Side-chain requirements of a minibinder against a Hyphomicrobiales substrate-binding domain

A site made of a β-strand beside a helix poses a double chemical problem: a binder must satisfy the strand's backbone hydrogen bonds while covering a largely nonpolar surface bordered by charged groups. Here that site belongs to a substrate-binding domain-containing protein from Hyphomicrobiales, and its partner is a 74-residue minibinder. All structures and outcomes below are computed predictions, and none is a laboratory measurement.

Target sequence: MLAGKQPVTAILCANDVIAIGAIAELRRHGFDCPRDISVTGFNDMPFVDRIDPPLTTIRVAQYEAGKCAATILVERLEAGTQVAPRHELMPVELIVRGSTAPPAE

Starting binder sequence: MVALLIDRDGRLLATLTYDPETDSYRARLTRNARGLSEAQIELYRQFAISLARSLQGDPDVPVDFEVTYRPADN

Structure prediction before any mutation:
């Protein structure tokens, strides 16, 4: 195990389940999250605020996202734009918890 | 896509992906990993294998390890 001399500072996981697994595997390899390596998830699953460390993740209002997407499409069609607008496309929010920190130096 | 490994400069160092067509994982080091020692590369290889096995619940899941640059170019 090569603790301390590695360039990775963060692992961005496709979802919260993967992030939980990544934190566990980091610990098995002697790395601390977030002190050595930050981990982020996606989807803000139930109970990820209650694990150790509590998981930094991205919250998507799932049923609101579907409704919001349909509303945005109608508004964008009326404005004559494509479906990939800059910052109003999806209602997502970064939820910072305990699994991320600035890079260690 | 399963996970992205990010270096301290914010660059993508490695990816872990799952291919449902072959039911296998691929761990890929980018050219930003050119400065890694062989011991560091082996650490990331072992991590990718361990994570893939944990996620799949299968100790025999194939993990293909790919380097997109010439390793140990120095």
């Amino acid at each position: 195990m090569l603790a301390g001399k590695q360039p990775v500072t963060a692992i961005l996981c496709a979802n919260d389940v993967i992030a939980i697994g990544a934190i566990a595997e980091l610990r098995r390899h002697g790395f601390d999250c977030p002190r050595d390596i930050s981990v982020t998830g996606f989807n803000d699953m139930p109970f990820v605020d209650r694990i150790d460390p509590p998981l930094t993740t991205i919250r998507v209002a799932q049923y609101e996202a579907g409704k919001c997407a349909a509303t945005i499409l109608v508004e964008r069609l009326e404005a004559g734009t494509q479906v990939a607008p800059r910052h109003e496309l999806m209602p997502v929010e970064l939820i910072v918890r305990g699994s991320t920190a600035p890079p260690a130096e | 896509m399963v996970a992205l490994l990010i270096d301290r400069d914010g660059r993508l160092l490695a990816t872990l992906t799952y291919d449902p067509e072959t039911d296998s994982y691929r761990a890929r080091l980018t050219r930003n990993a050119r400065g890694l020692s062989e011991a560091q590369i082996e650490l990331y290889r072992q991590f990718a294998i361990s994570l893939a096995r944990s996620l799949q619940g299968d100790p025999d899941v194939p993990v293909d390890f790919e380097v997109t640059y010439r390793p140990a170019d120095n």

In the starting model, the binder's first strand pairs with the target backbone between T9 and A14. The binder's helix lays F47, L51 and L55 against the target helix that bears I18, G21 and E25. Each candidate mutates the baseline, meaning the best binder so far, and its mutations carry forward only if it improves on that baseline.

S54→R is predicted to make the binder looser than the baseline. Binder S54 rests against target E25, whereas the mutant cannot be placed reliably on the target. Arginine could in principle pair with that glutamate, so the contacts do not explain the loss.

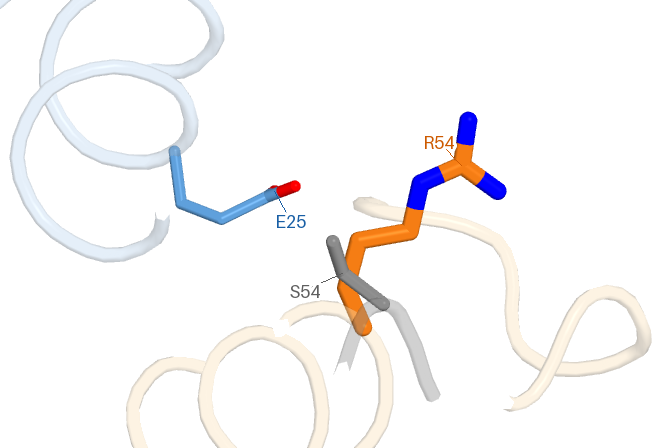
S54→R laid onto the baseline pose near target E25, with the old side chain gray, the new one orange and target residues blue. These views use one predicted model apiece and draw its polar contacts as dashes; the discussion ignores those that don't recur across predictions.

M1→L/L4→V/Q40→V is a predicted setback. In the baseline, binder M1 touches target A14, binder L4 pairs with the backbone of target L12, and binder Q40 hydrogen-bonds to the backbone of target K5. The candidate has no dependable pose. Valine cannot reproduce glutamine's side-chain bond, but any of these mutations could be responsible.

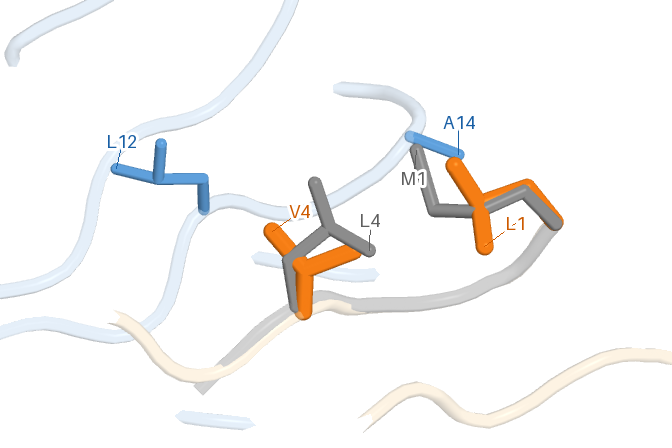
L4→V and M1→L with target L12 and A14.

In terms of computed binding, A3→Y/R8→Q/L55→W is neither a gain nor a loss, although the binder docks differently. Binder Y3 lies against target A10 and L12, where alanine only grazed the strand. Binder Q8 gives up the backbone bond to target P7, and position 55 moves from target I18 to target T9 and A101 through P103. The new aromatic contacts may offset those lost, and the baseline stands.

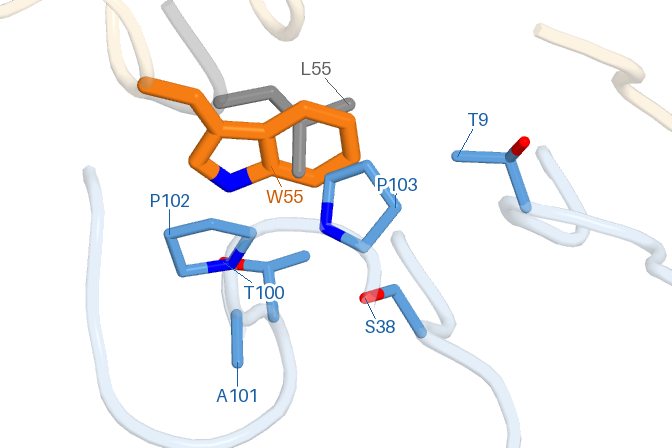
L55→W with target T9, S38, T100, A101, P102 and P103, the old binder laid onto the new pose.

D23→N/T68→D yields a binder predicted to be tighter, which becomes the baseline. Neither position 23, in the binder's third strand, nor position 68, in a loop, touches the target consistently before or after. Binder A3 gains contact with target C13, so the effect may be indirect, and it cannot be assigned to either mutation.

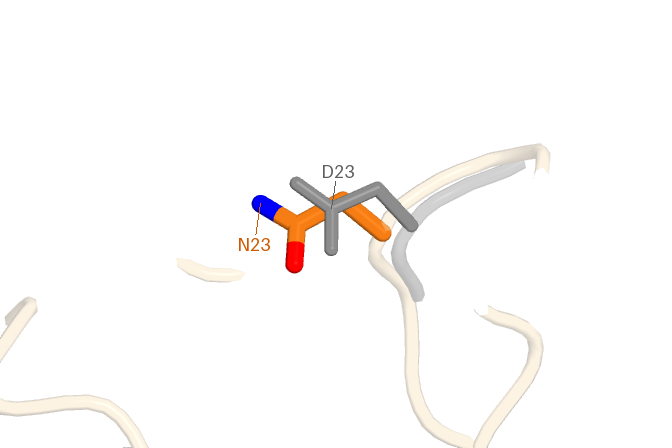
D23→N, with no target residue near enough to be drawn.

With Q46→R, predicted binding rises sharply, and this candidate becomes the baseline. On the binder's helix, glutamine and arginine alike only brush target H29, and the contact between binder A3 and target C13 disappears. The gain belongs to this mutation, but the contacts do not account for it.

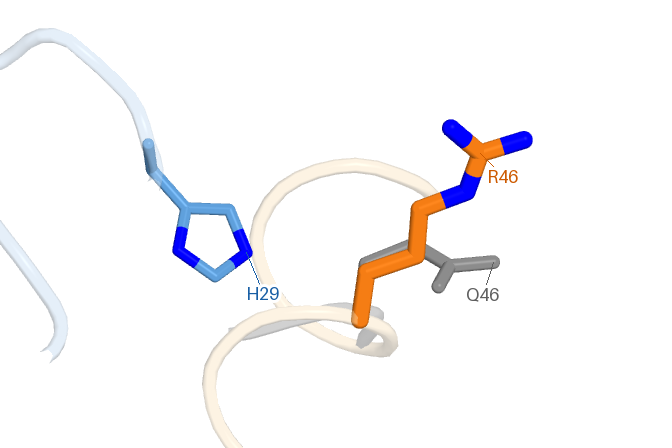
Q46→R with target H29.

D7→L is expected to make the binder much looser than the baseline. Binder D7 ends the first strand and now hydrogen-bonds through its backbone to target T9, while the mutant finds no convincing placement. Leucine has the same backbone groups, so aspartate may matter by shaping the adjoining turn.

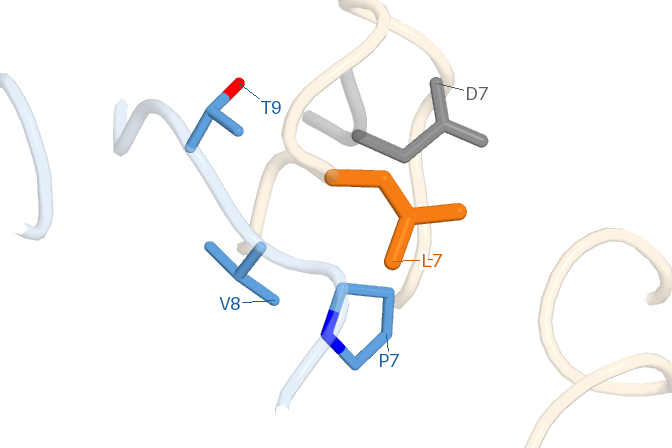
D7→L laid onto the baseline pose, with target P7, V8 and T9.

L43→R is predicted to be a wash and is not retained. This helix position exchanges contact with target F31 for contact with target L2. The aliphatic part of arginine may stand in for leucine, or the position may simply contribute little.

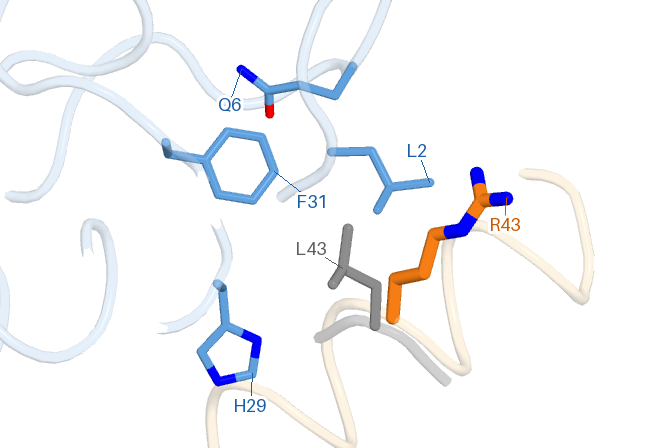
L43→R with target L2, Q6, H29 and F31.

For modelled binding, L5→E is a large step backward. Binder L5 projects from the first strand onto target V8 and I11, and with glutamate there the docking becomes uncertain. A plausible cause is the cost of stripping water from a carboxylate to set it against nonpolar side chains.

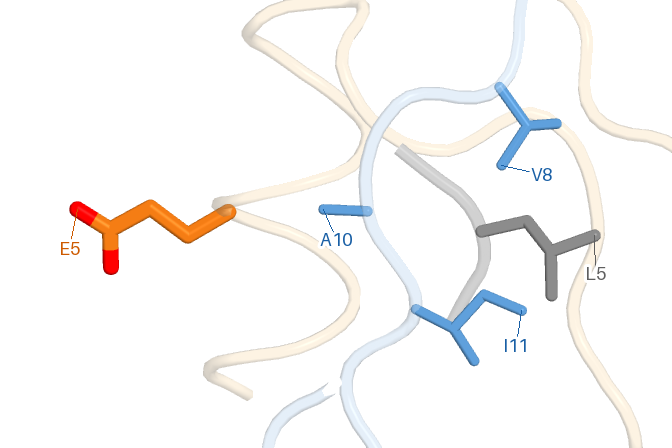
L5→E laid onto the baseline pose, with target V8, A10 and I11.

V2→F/D7→N yields a far looser binder in the prediction. Binder V2 pairs with the backbone of target A14 and touches target I18, while binder D7 bonds to target T9. No reliable pose remains. Phenylalanine may crowd one end of the strand, or losing aspartate may unsettle the other, as is possible for D7→L.

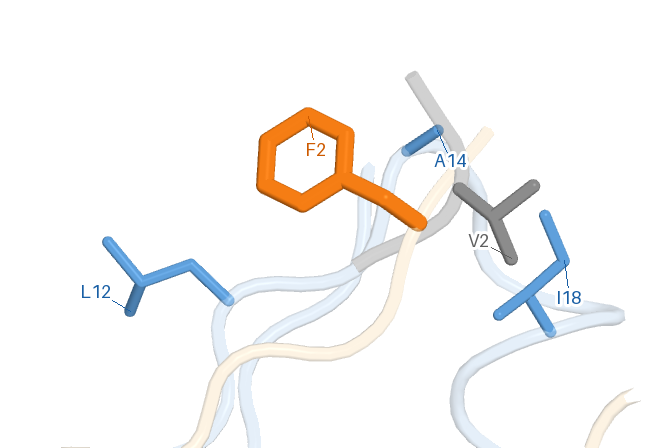
V2→F laid onto the baseline pose, with target L12, A14 and I18.

With L4→Y/I6→H/D7→Y, predicted binding falls steeply. All these positions bond to the target strand through their backbones, and binder I6 also covers target A10 and L12. The candidate lacks a well-defined placement. The rings may disturb strand pairing, although their separate effects are unknown.

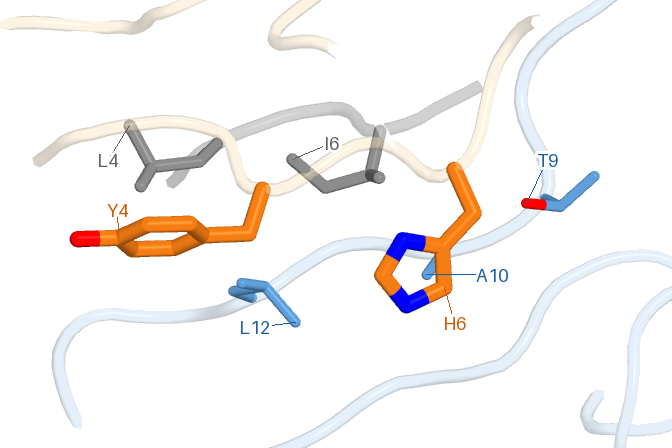
I6→H and L4→Y laid onto the baseline pose, with target T9, A10 and L12.

R8→A is predicted to loosen binding greatly. In this baseline, binder R8 reaches from its loop to the target's C-terminal tail, lying against P103 and hydrogen-bonding to the backbone of A104. Alanine instead makes a backbone bond to target T9, and binder L13 gains contact with target V8. These additions apparently fail to replace arginine's reach and polar head.

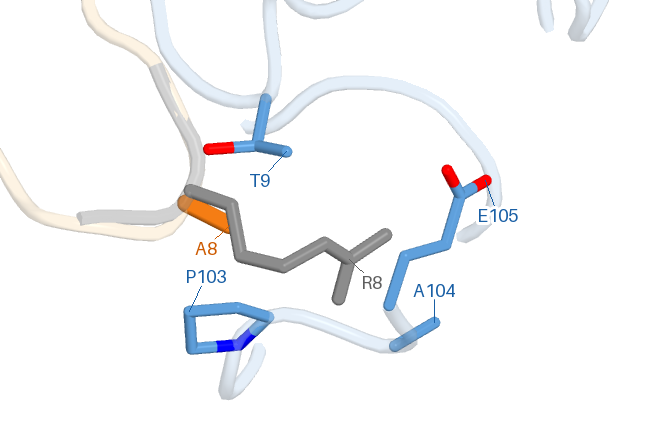
R8→A with target T9, P103, A104 and E105.

I6→S/R8→D is expected to be a major setback. Serine removes the nonpolar bulk that binder I6 places over target A10 and L12. Aspartate reverses the charge of the side chain that reached target P103 and A104, next to the acidic E105. Either change could explain why no trustworthy pose emerges.

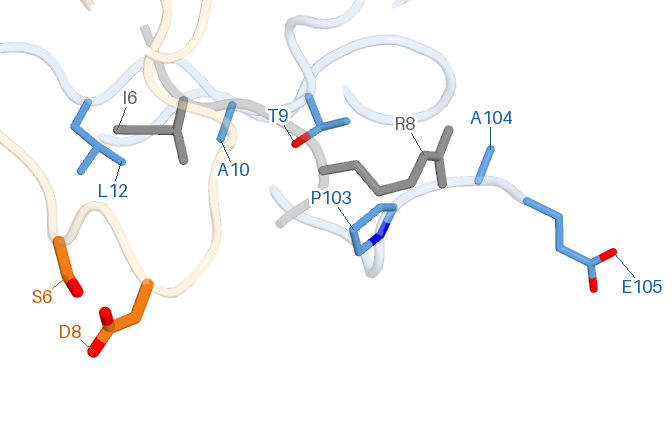
I6→S and R8→D laid onto the baseline pose, with target T9, A10, L12, P103, A104 and E105.

In terms of predicted binding, L4→F/L5→V/L13→P is a long step back. In the baseline, binder L4 pairs with target L12, binder L5 meets target V8 and I11, and binder L13 rests on target P7. The candidate's placement is unresolved. Valine shortens the reach of position 5, and proline, lacking an amide hydrogen, may disrupt the binder's second strand, but no single cause is isolated.

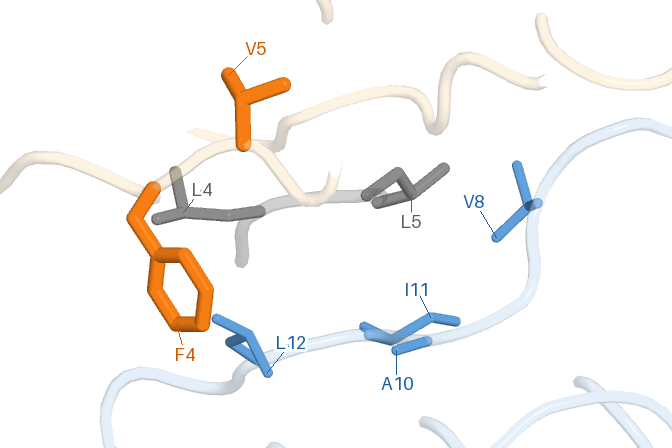
L4→F and L5→V laid onto the baseline pose, with target V8, A10, I11 and L12.

L51→N yields a binder computed to be much looser. Binder L51 fits against G21, A22 and E25 of the target helix, and the mutant does not dock convincingly. Glycine and alanine leave a shallow nonpolar patch that probably offers a polar amide little in return for the water it sheds.

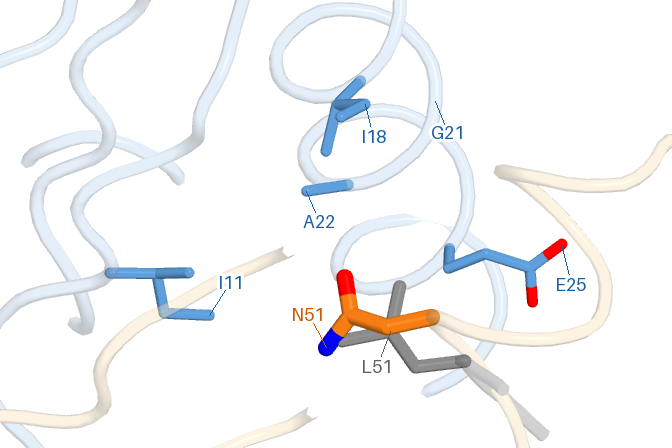
L51→N laid onto the baseline pose, with target I11, I18, G21, A22 and E25.

With L4→E/L43→P/S54→R, predicted binding goes up, and the candidate becomes the baseline. Binder E4 keeps the backbone pairing with target L12, while binder P43 loses touch with target F31. Binder R54 lies along target G21 and E25 and forms a salt bridge with the latter, which serine had only skimmed. Binder A3, R8 and F47 gain contacts with target C13, T9 and A22, respectively. The salt bridge is an attractive explanation, yet S54→R alone fares worse in the starting design. Any benefit from it therefore seems to depend on the surrounding sequence, and the credit belongs to the combination.

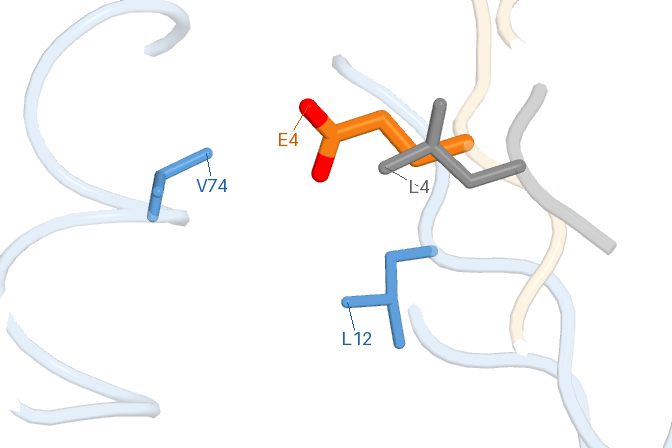
L4→E with target L12 and V74.

L51→F is predicted to leave the binder neither tighter nor looser, so leucine stays. The ring retains contact with target G21 and A22 and extends to target I18 and E25. Its neighbors adjust: binder F47 trades target A22 for H29, binder S50 loses its packing against target E25, and binder R54 leaves target G21 and approaches the like-charged target R28. These shifts may cancel the value of broader coverage.

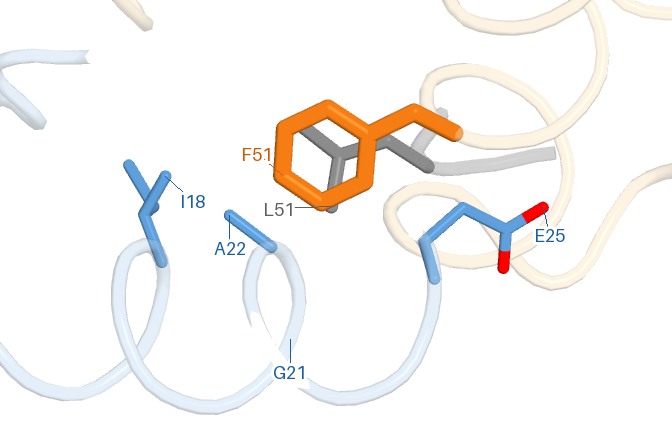
L51→F with target I18, G21, A22 and E25.

L51→N, applied to the current baseline, is again a large predicted setback. Where leucine sits against target G21 and A22, asparagine makes only glancing contact with them and with target I18. Binder L13 gains contact with target V8, evidently without compensating. Taken with the phenylalanine result, this suggests that position 51 needs nonpolar bulk more than one exact shape.

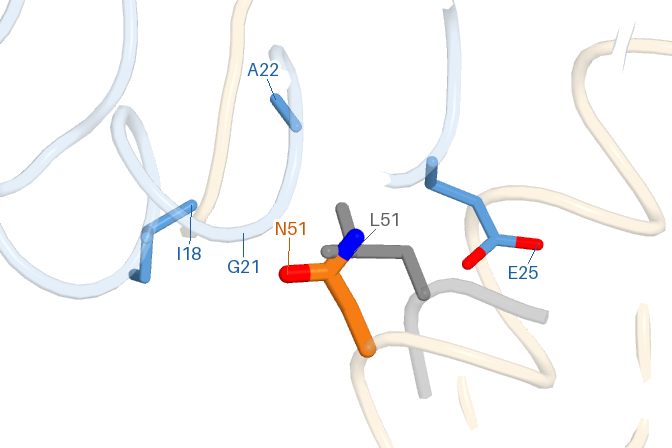
L51→N with target I18, G21, A22 and E25.

The best design overall carries L4→E/D23→N/L43→P/Q46→R/S54→R/T68→D. It is predicted to bind far better than the starting design, and its interface is modelled with confidence.

Final binder sequence: MVAELIDRDGRLLATLTYDPETNSYRARLTRNARGLSEAQIEPYRRFAISLARRLQGDPDVPVDFEVDYRPADN

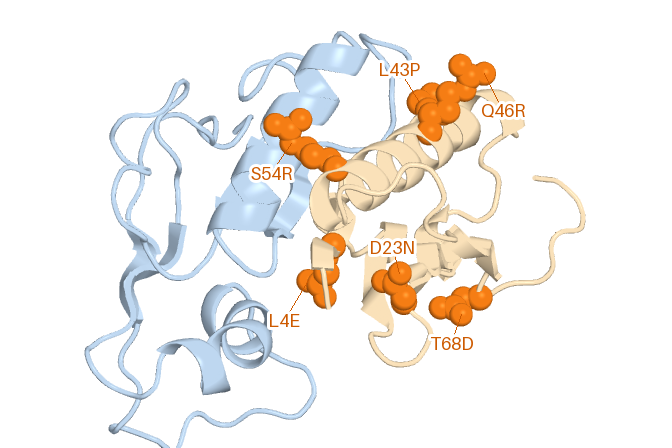
The final complex, with the target pale blue, the binder pale orange and side chains that differ from the start shown as orange spheres.

The predictions favor a binder whose first strand pairs with target T9 through A14 and presents aliphatic side chains: V2 toward target I18, L5 toward target V8 and I11, and I6 over target A10 and L12. Binder position 4 contributes through its backbone and can accommodate glutamate, while D7 and R8 are best kept where the strand turns. On the binder's helix, the favored design has nonpolar F47 and L55 flanking a large hydrophobic residue at 51, where leucine and phenylalanine fare alike. Binder S50 and R54 supply polar partners for target E25, although R54 is supported only in combination. Binder R46 is strongly favored for reasons the contacts do not reveal, and position 43 is permissive. The predictions argue most clearly against a carboxylate at binder position 5, leucine at 7, truncation to alanine at 8 and a small polar residue at 51. They also counsel caution in changing several residues of the pairing strand at once.